Tuning a minibinder against Galdieria thioredoxin

The starting design is a helical minibinder of 81 residues, and it has no reliably predicted position on its target. That target is thioredoxin from Galdieria, a member of a family of small proteins that carry out thiol-disulfide exchange. All structures and binding outcomes here come from computation, and none is measured.

Target sequence: MAITLTTAEDFEKVVLSESLVVVEFFAEWCSPCQKMEKFLEDLMKDSKYTDKKILFYRINVDTLPGIAKMVGIGAIPTFVCYRDNRKLDESVGASKSSLKKMLKKHM

Starting binder sequence: DRFLRELEGLRRQLRRERRQAPTAELEYERGKIIMTLNGLIHAYKKYLADPTDDTEEFFQNELDYFNESFREFAAVIAANQ

Folding the sequences together gives this model.
């Protein structure tokens, strides 16, 4: 299950990881976000992804608007992947295929 | 592309209205509809660049969501007159 980050400090900490970190930017009013959350839950149970040490987190853009602005989030859901404090890529919108392509590229 | 220019024109109009919002509630509501429009524009650009079943489905889903969101947005605006 993806952990919702509630402080800027937690976001700054998790993106330092040597593992691939995927952060979903979402909001409670975003119904496509919920469909993608189910898809992510299924991925988190799939050994193909859990064996690759992919860490999933979520940020509510209404709770941490400063982080969303700093990252440049213009549409939700948006998935951004990081490693070693570096943004590697992003997948904009509720596209399962786009998200999977991004994960395969960087994992 | 004519449809893309119409969507981008609508986005410019909504951004102007957001800057002129008389309340924080209206500013927030206009922000939400702009975010859904950004998602639609993104999906349509992907479809134009690479027209596949997947990009068409993504575009259609974003269009349906935007239309639903816009109806809700319009109701909020009407209630604040």
């Amino acid at each position: 299950m993806a952990i919702t980050l509630t402080t800027a400090e937690d976001f700054e900490k998790v993106v330092l990881s040597e593992s691939l970190v995927v952060v979903e930017f979402f909001a409670e009013w975003c119904s496509p976000c919920q469909k993608m959350e189910k898809f992510l839950e299924d991925l988190m149970k799939d050994s193909k992804y859990t064996d690759k040490k992919i860490l999933f987190y979520r940020i509510n853009v209404d709770t941490l608007p400063g982080i969303a602005k700093m990252v440049g989030i213009g549409a939700i859901p948006t998935f951004v992947c990081y490693r070693d404090n570096r943004k590697l890529d992003e997948s904009v919108g509720a596209s399962k295929s786009s998200l999977k392509k991004m994960l395969k590229k960087h994992m | 592309d004519r449809f893309l220019r119409e969507l981008e024109g609508l986005r410019r109009q909504l951004r102007r209205e957001r800057r002129q919002a008389p309340t924080a509630e209206l500013e927030y509501e206009r922000g939400k509809i702009i975010m859904t429009l950004n998602g639609l524009i993104h999906a349509y650009k992907k479809y134009l660049a690479d027209p596949t079943d997947d990009t068409e489905e993504f575009f259609q889903n974003e269009l349906d969501y935007f239309n639903e969101s816009f109806r809700e947005f319009a109701a909020v605006i009407a209630a604040n007159q």

Each mutant makes one swap in the incumbent, meaning the best design so far, and is compared with it. Swaps always refer to binder residues.

1. What happens when N38L replaces a polar amide in the binder's second helix with a hydrophobic side chain of similar size? Prediction: The mutant is expected to be a weaker binder than the starting design, which remains the incumbent. Neither version can be placed on the target with confidence, so there are no dependable contacts to explain the difference.

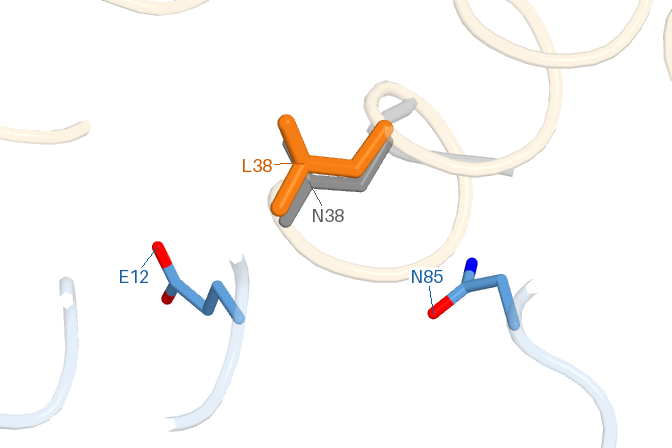
The N38L swap near target E12 and N85, with the old binder laid onto the new pose, the old side chain in gray, the new one in orange and target residues in blue. Dashes in these pictures mark polar contacts in a single prediction; the text follows the consensus of the predictions, so the two can differ.

2. How does the design respond to K32W, which trades a flexible, positive side chain in helix 2 for a bulky aromatic one? Prediction: A weaker binder is expected, and the swap is dropped. The binder's position is uncertain both before and after, which leaves the cause open.

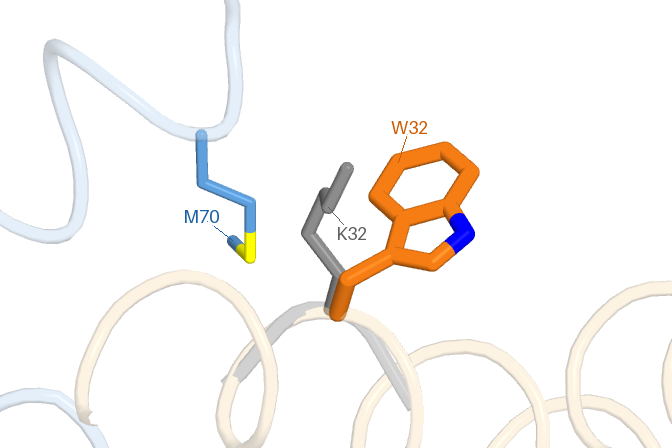
The K32W swap near target M70, with the old binder laid onto the new pose.

3. What follows from T36I, which keeps a branched side chain in helix 2 but exchanges its hydroxyl for more hydrocarbon? Prediction: This mutant is expected to be a far stronger binder, and it becomes the incumbent. With threonine the design has no settled placement, whereas with isoleucine it docks and I36 rests against target W29. A tryptophan ring offers a broad nonpolar surface, and covering it with hydrocarbon plausibly gives the binder an anchor.

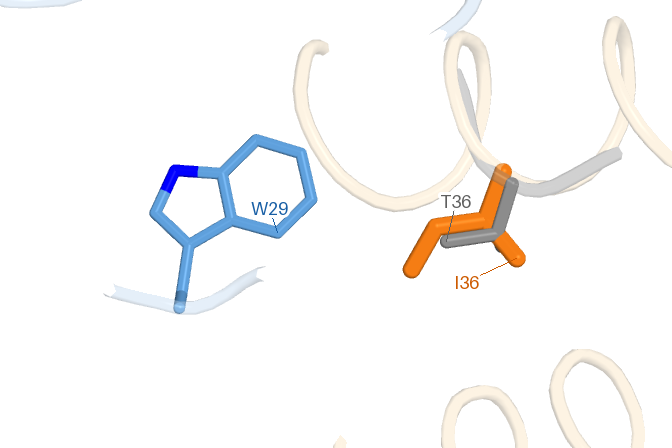
The T36I swap beside target W29.

4. Does it matter if Y65F takes the hydroxyl off an aromatic ring in helix 3? Prediction: The result is expected to be a stronger binder, so the incumbent now carries both T36I and Y65F. The tyrosine lies against target P32, while the phenylalanine meets target W29 and C30 as well. The likely reason is that a ring with no polar tip settles more fully into this largely nonpolar patch.

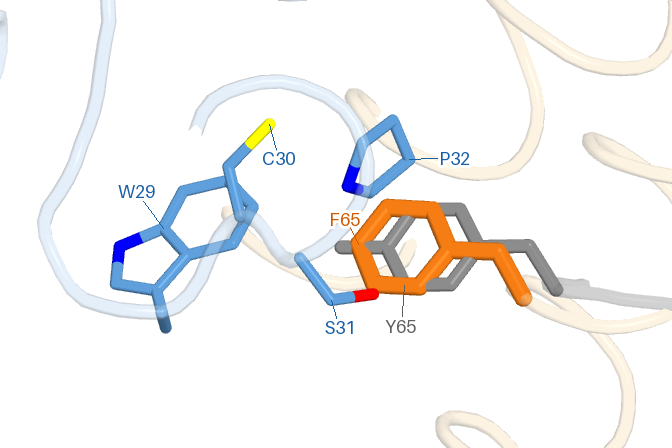
The Y65F swap with target W29, C30, S31 and P32.

5. What does K32N do by putting a short, neutral amide in place of the lysine in helix 2? Prediction: It is expected to make a much weaker binder, and the incumbent stands. In the incumbent, binder K32 leans on target W29, but with asparagine the design no longer docks convincingly. Lysine has a long hydrocarbon stem that can lie along an aromatic ring, and asparagine may lack both the reach and the charge that suit this spot.

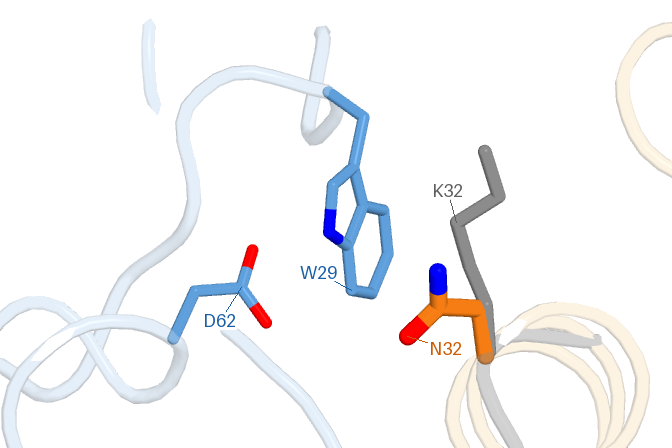
The K32N swap near target W29 and D62, with the mutant laid onto the earlier design's pose.

6. How does the same small amide fare in helix 3, introduced by F65N? Prediction: A far weaker binder is expected, so F65 stays. The phenylalanine covers target W29, C30 and P32, of which asparagine retains only P32. A small polar group probably leaves bare much of the nonpolar surface that the ring shields from water.

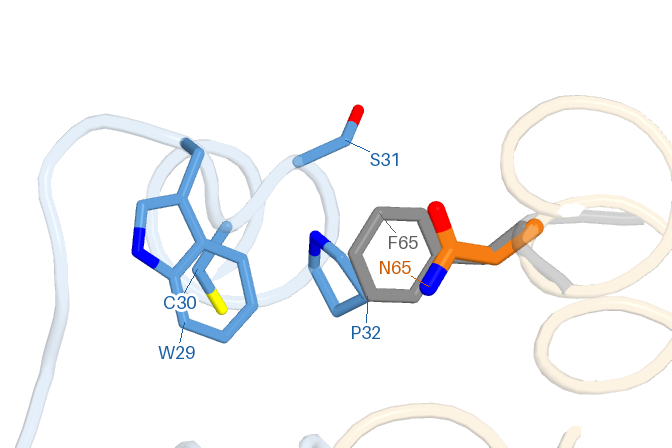
The F65N swap with target W29, C30, S31 and P32.

7. What if K32E reverses the charge at position 32 in helix 2? Prediction: The mutant is expected to be a much weaker binder and is set aside. Where lysine lies against target W29, glutamate leaves the binder without a trustworthy placement. A negative group is a poor partner for the electron-rich face of tryptophan, and repulsion from nearby target D62 may contribute. Repulsion cannot be the whole explanation, since neutral asparagine also does badly.

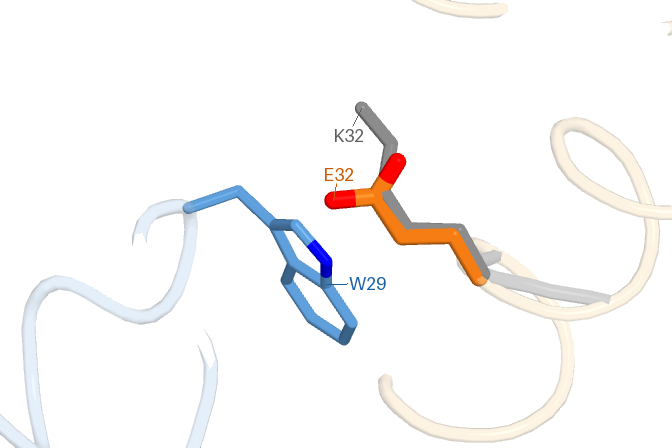
The K32E swap beside target W29, with the mutant laid onto the earlier design's pose.

8. What comes of F65I, which keeps this helix 3 position hydrophobic but makes it branched and aliphatic? Prediction: The expectation is a far weaker binder, and the incumbent is unchanged. The fit of F65 against target W29, C30 and P32 gives way to an uncertain arrangement of the whole complex. This suggests that the patch needs the reach or flat shape of a ring as well as nonpolar character.

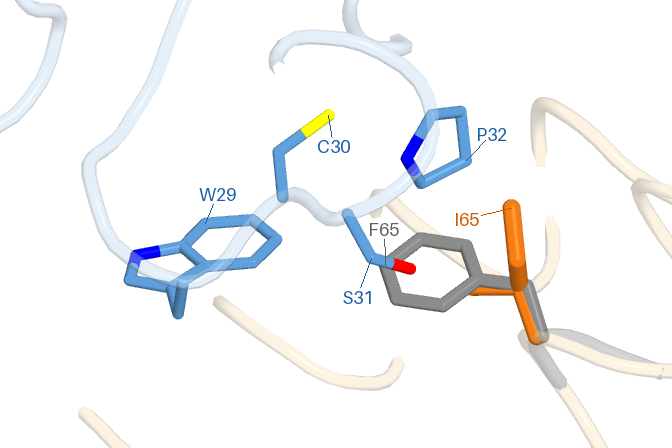
The F65I swap with target W29, C30, S31 and P32, the mutant laid onto the earlier design's pose.

9. How does F65M compare, with a long, flexible nonpolar chain at the same position? Prediction: This too is expected to be a much weaker binder than the incumbent. Phenylalanine sits on target W29, C30 and P32, but the methionine mutant cannot be positioned reliably. Methionine often adapts well to hydrophobic sites, yet here flexibility seems to be no substitute for a rigid aromatic face.

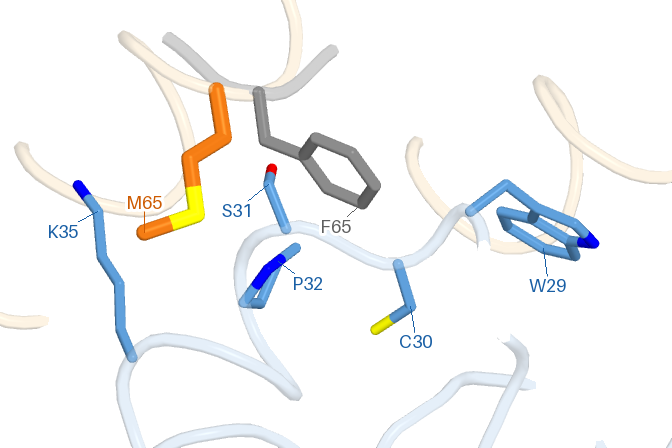
The F65M swap with target W29, C30, S31, P32 and K35.

10. What is the effect of D54T, which replaces an acidic residue in helix 3 with a neutral, branched one? Prediction: A much weaker binder is expected, and D54 is kept. Aspartate and threonine each only graze target S97, so the contacts do not explain the loss. Aspartate often stabilizes the beginning of a helix, and such a role within the binder is one possibility.

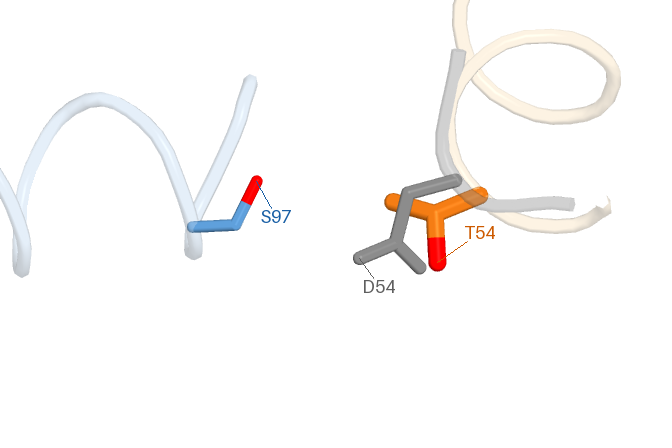
The D54T swap near target S97.

11. What changes when M35F puts an aromatic ring in place of the methionine in helix 2? Prediction: The mutant is expected to be a weaker binder, so methionine stays. M35 nestles against target W29, A75 and I76. Phenylalanine keeps W29 and I76, loses A75 and picks up target V61 and G74. New contacts need not mean a better fit, and the pliable methionine may follow this surface more closely than a stiff ring can.

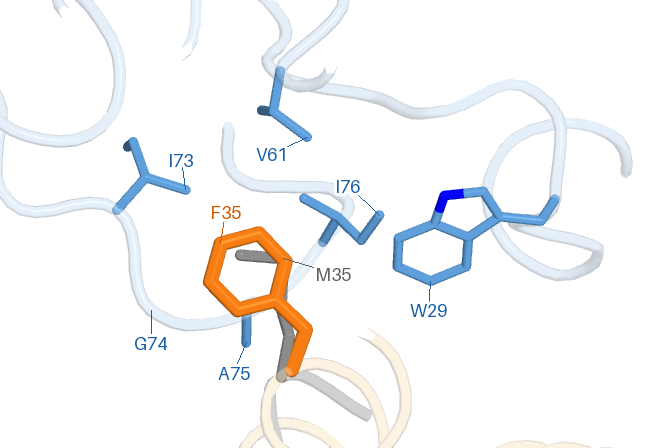
The M35F swap among target W29, V61, I73, G74, A75 and I76.

12. Where does E62R lead, turning a negative side chain in helix 3 into a longer, positive one? Prediction: It is expected to give a far weaker binder and is not kept. Binder E62 only brushes target P32 and A94, yet with arginine the docking becomes uncertain. Such light contacts do not account for so large an effect, though the added bulk or reversed charge could disturb the neighboring interface.

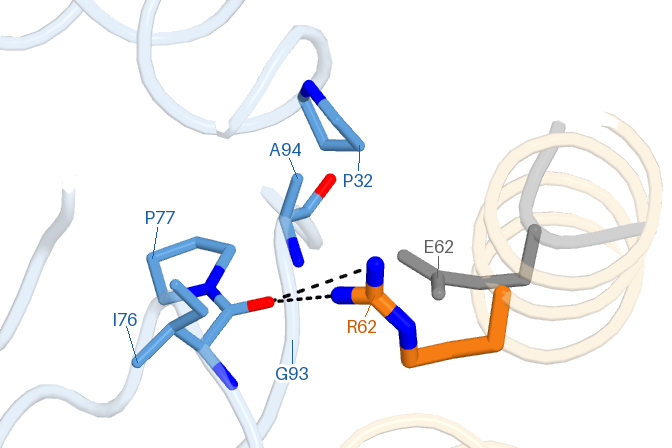
The E62R swap with target P32, I76, P77, G93 and A94.

13. What happens if D54G removes the side chain at position 54 of helix 3 altogether? Prediction: The outcome is expected to be a weaker binder, and the incumbent holds. The faint touch of D54 on target S97 disappears, and glycine makes no lasting contact. Because threonine keeps that touch and suffers a larger setback, the value of aspartate more likely lies in its charge or its support of the binder's own structure.

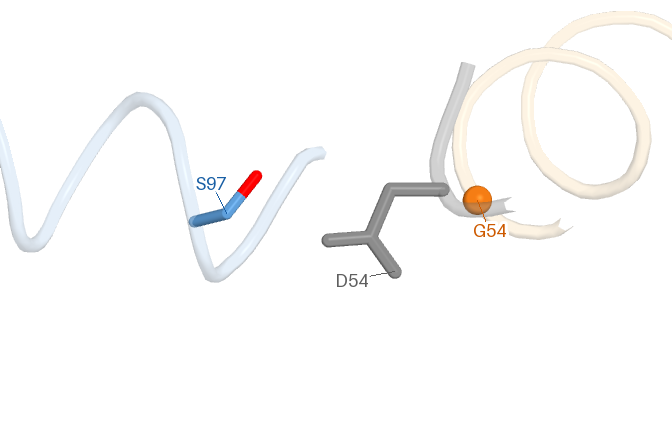
The D54G swap near target S97.

14. How does K32L perform, offering pure hydrocarbon in place of the lysine in helix 2? Prediction: This mutant is expected to be a far weaker binder, so K32 remains. The contact of lysine with target W29 is replaced by a complex with no well-defined arrangement. Taken with the tryptophan, asparagine and glutamate mutants, this points to a need for lysine's combination of a slender stem and a positive tip.

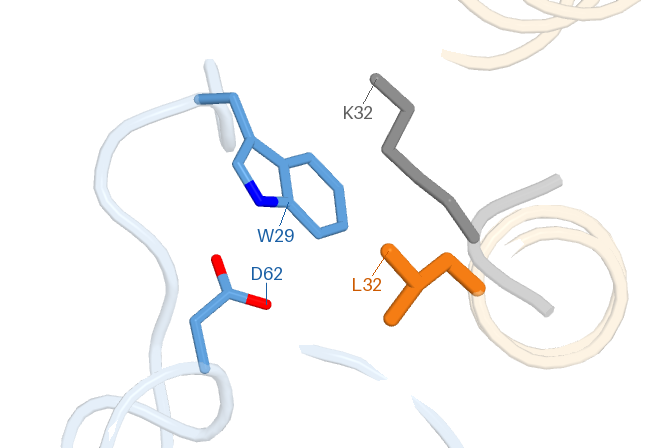
The K32L swap near target W29 and D62.

15. What does Y28F bring, removing the hydroxyl from a tyrosine in helix 2? Prediction: A weaker binder is expected, and the tyrosine is retained. Y28 hydrogen-bonds to target W29 and D62 and also rests against D62. Phenylalanine preserves that packing but loses the hydrogen bonds, which probably explains the decline. The same chemical change helps at binder position 65, so a hydroxyl's worth appears to depend on having polar partners.

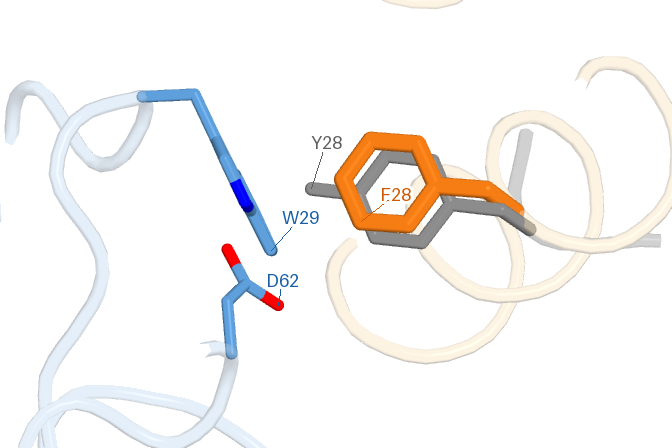
The Y28F swap with target W29 and D62.

16. How does the binder take to H42K, which exchanges an imidazole ring in helix 2 for a flexible, charged chain? Prediction: The mutant is expected to be a weaker binder and is discarded. H42 lies against target V92 and forms a hydrogen bond to its backbone. Lysine still touches V92 but makes no such bond, presumably because it does not hold a polar group in place as the compact ring does.

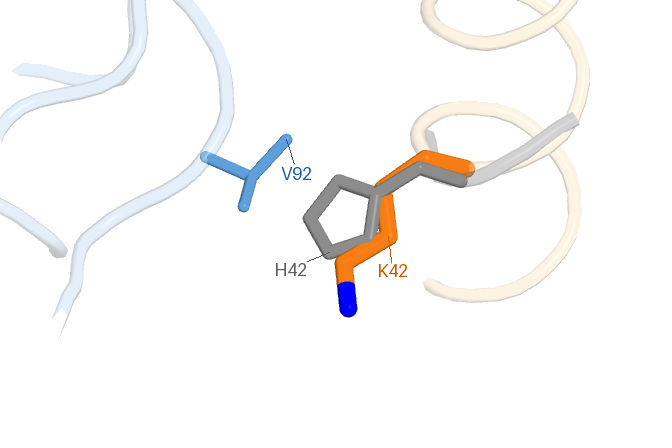
The H42K swap beside target V92.

17. What about the opposite exchange, K46H, a turn farther along helix 2? Prediction: This mutant is expected to be a stronger binder, and K46H joins T36I and Y65F in the incumbent. The lysine only skims target S98, and the histidine has no consistent contact with the target, so the contacts leave the gain unexplained. Removing a positive charge near a lysine-rich stretch of the target might help, but that is conjecture.

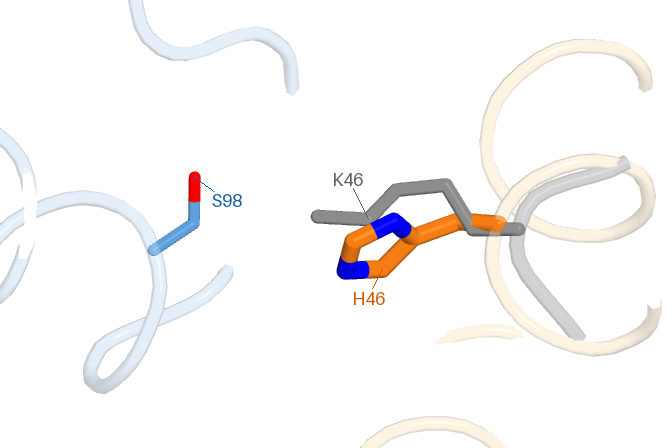
The K46H swap near target S98.

18. What results from I36E, which places a carboxylate at position 36 of helix 2? Prediction: A far weaker binder is expected, and I36 stays. Both side chains lie against target W29, so the difference probably comes from the nature of the contact. Isoleucine covers the ring with hydrocarbon, while glutamate brings a charge that is costly to withdraw from water. The poor showing of the original polar threonine fits this reading.

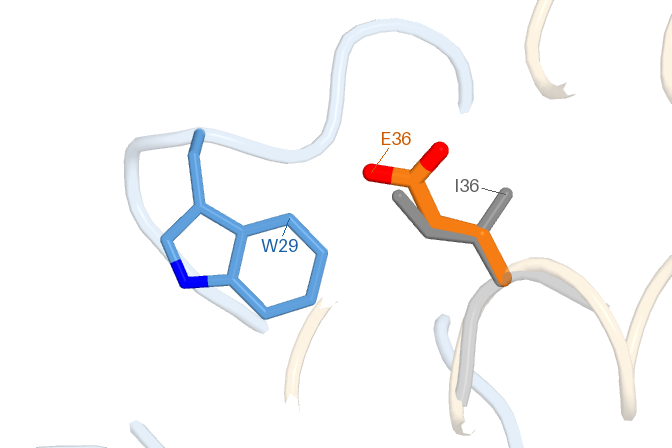
The I36E swap beside target W29.

The best design overall carries T36I, Y65F and K46H. It is expected to be a far stronger binder than the starting design, and its interface is predicted with confidence.

Final binder sequence: DRFLRELEGLRRQLRRERRQAPTAELEYERGKIIMILNGLIHAYKHYLADPTDDTEEFFQNELDFFNESFREFAAVIAANQ

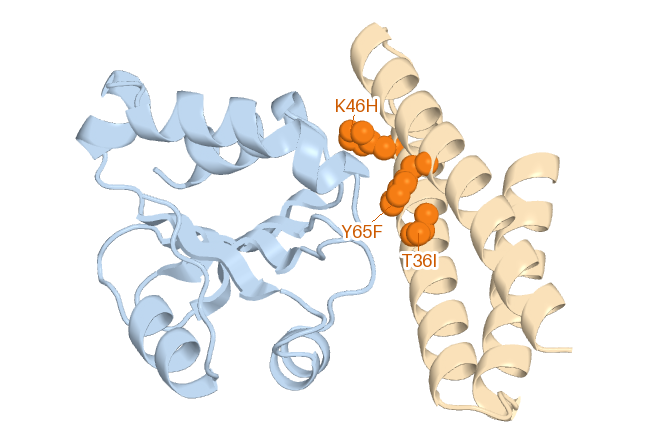
The whole final complex, with the target in pale blue, the binder in pale orange and the side chains changed by T36I, Y65F and K46H as orange spheres.

The predictions favor a binder that gathers closely fitting side chains around target W29. From helix 2, these are a nonpolar isoleucine at 36, a flexible methionine at 35 that also reaches target A75 and I76, and a long, positive lysine at 32. From helix 3, the preferred partner is a plain aromatic ring at 65, which in the final design spans target W29, C30, S31 and P32.

Around that core, the predictions favor well-placed hydrogen bonds: a tyrosine at binder position 28 for target W29 and D62, and a histidine at 42 for the backbone of target V92. In the final model, binder N38 also bonds to the backbone of target G74, and binder F58, which no mutant tests, lies across target G93, A94 and S95. At the margins, the binder does better with its acidic D54 and E62 and with histidine at 46, for reasons the contacts do not reveal.

The changes to avoid, by these predictions, are polar or acidic groups at binder position 36, loss of the ring at 65, replacement of the lysine at 32, a rigid ring at 35, and removal of the groups that hydrogen-bond to the target.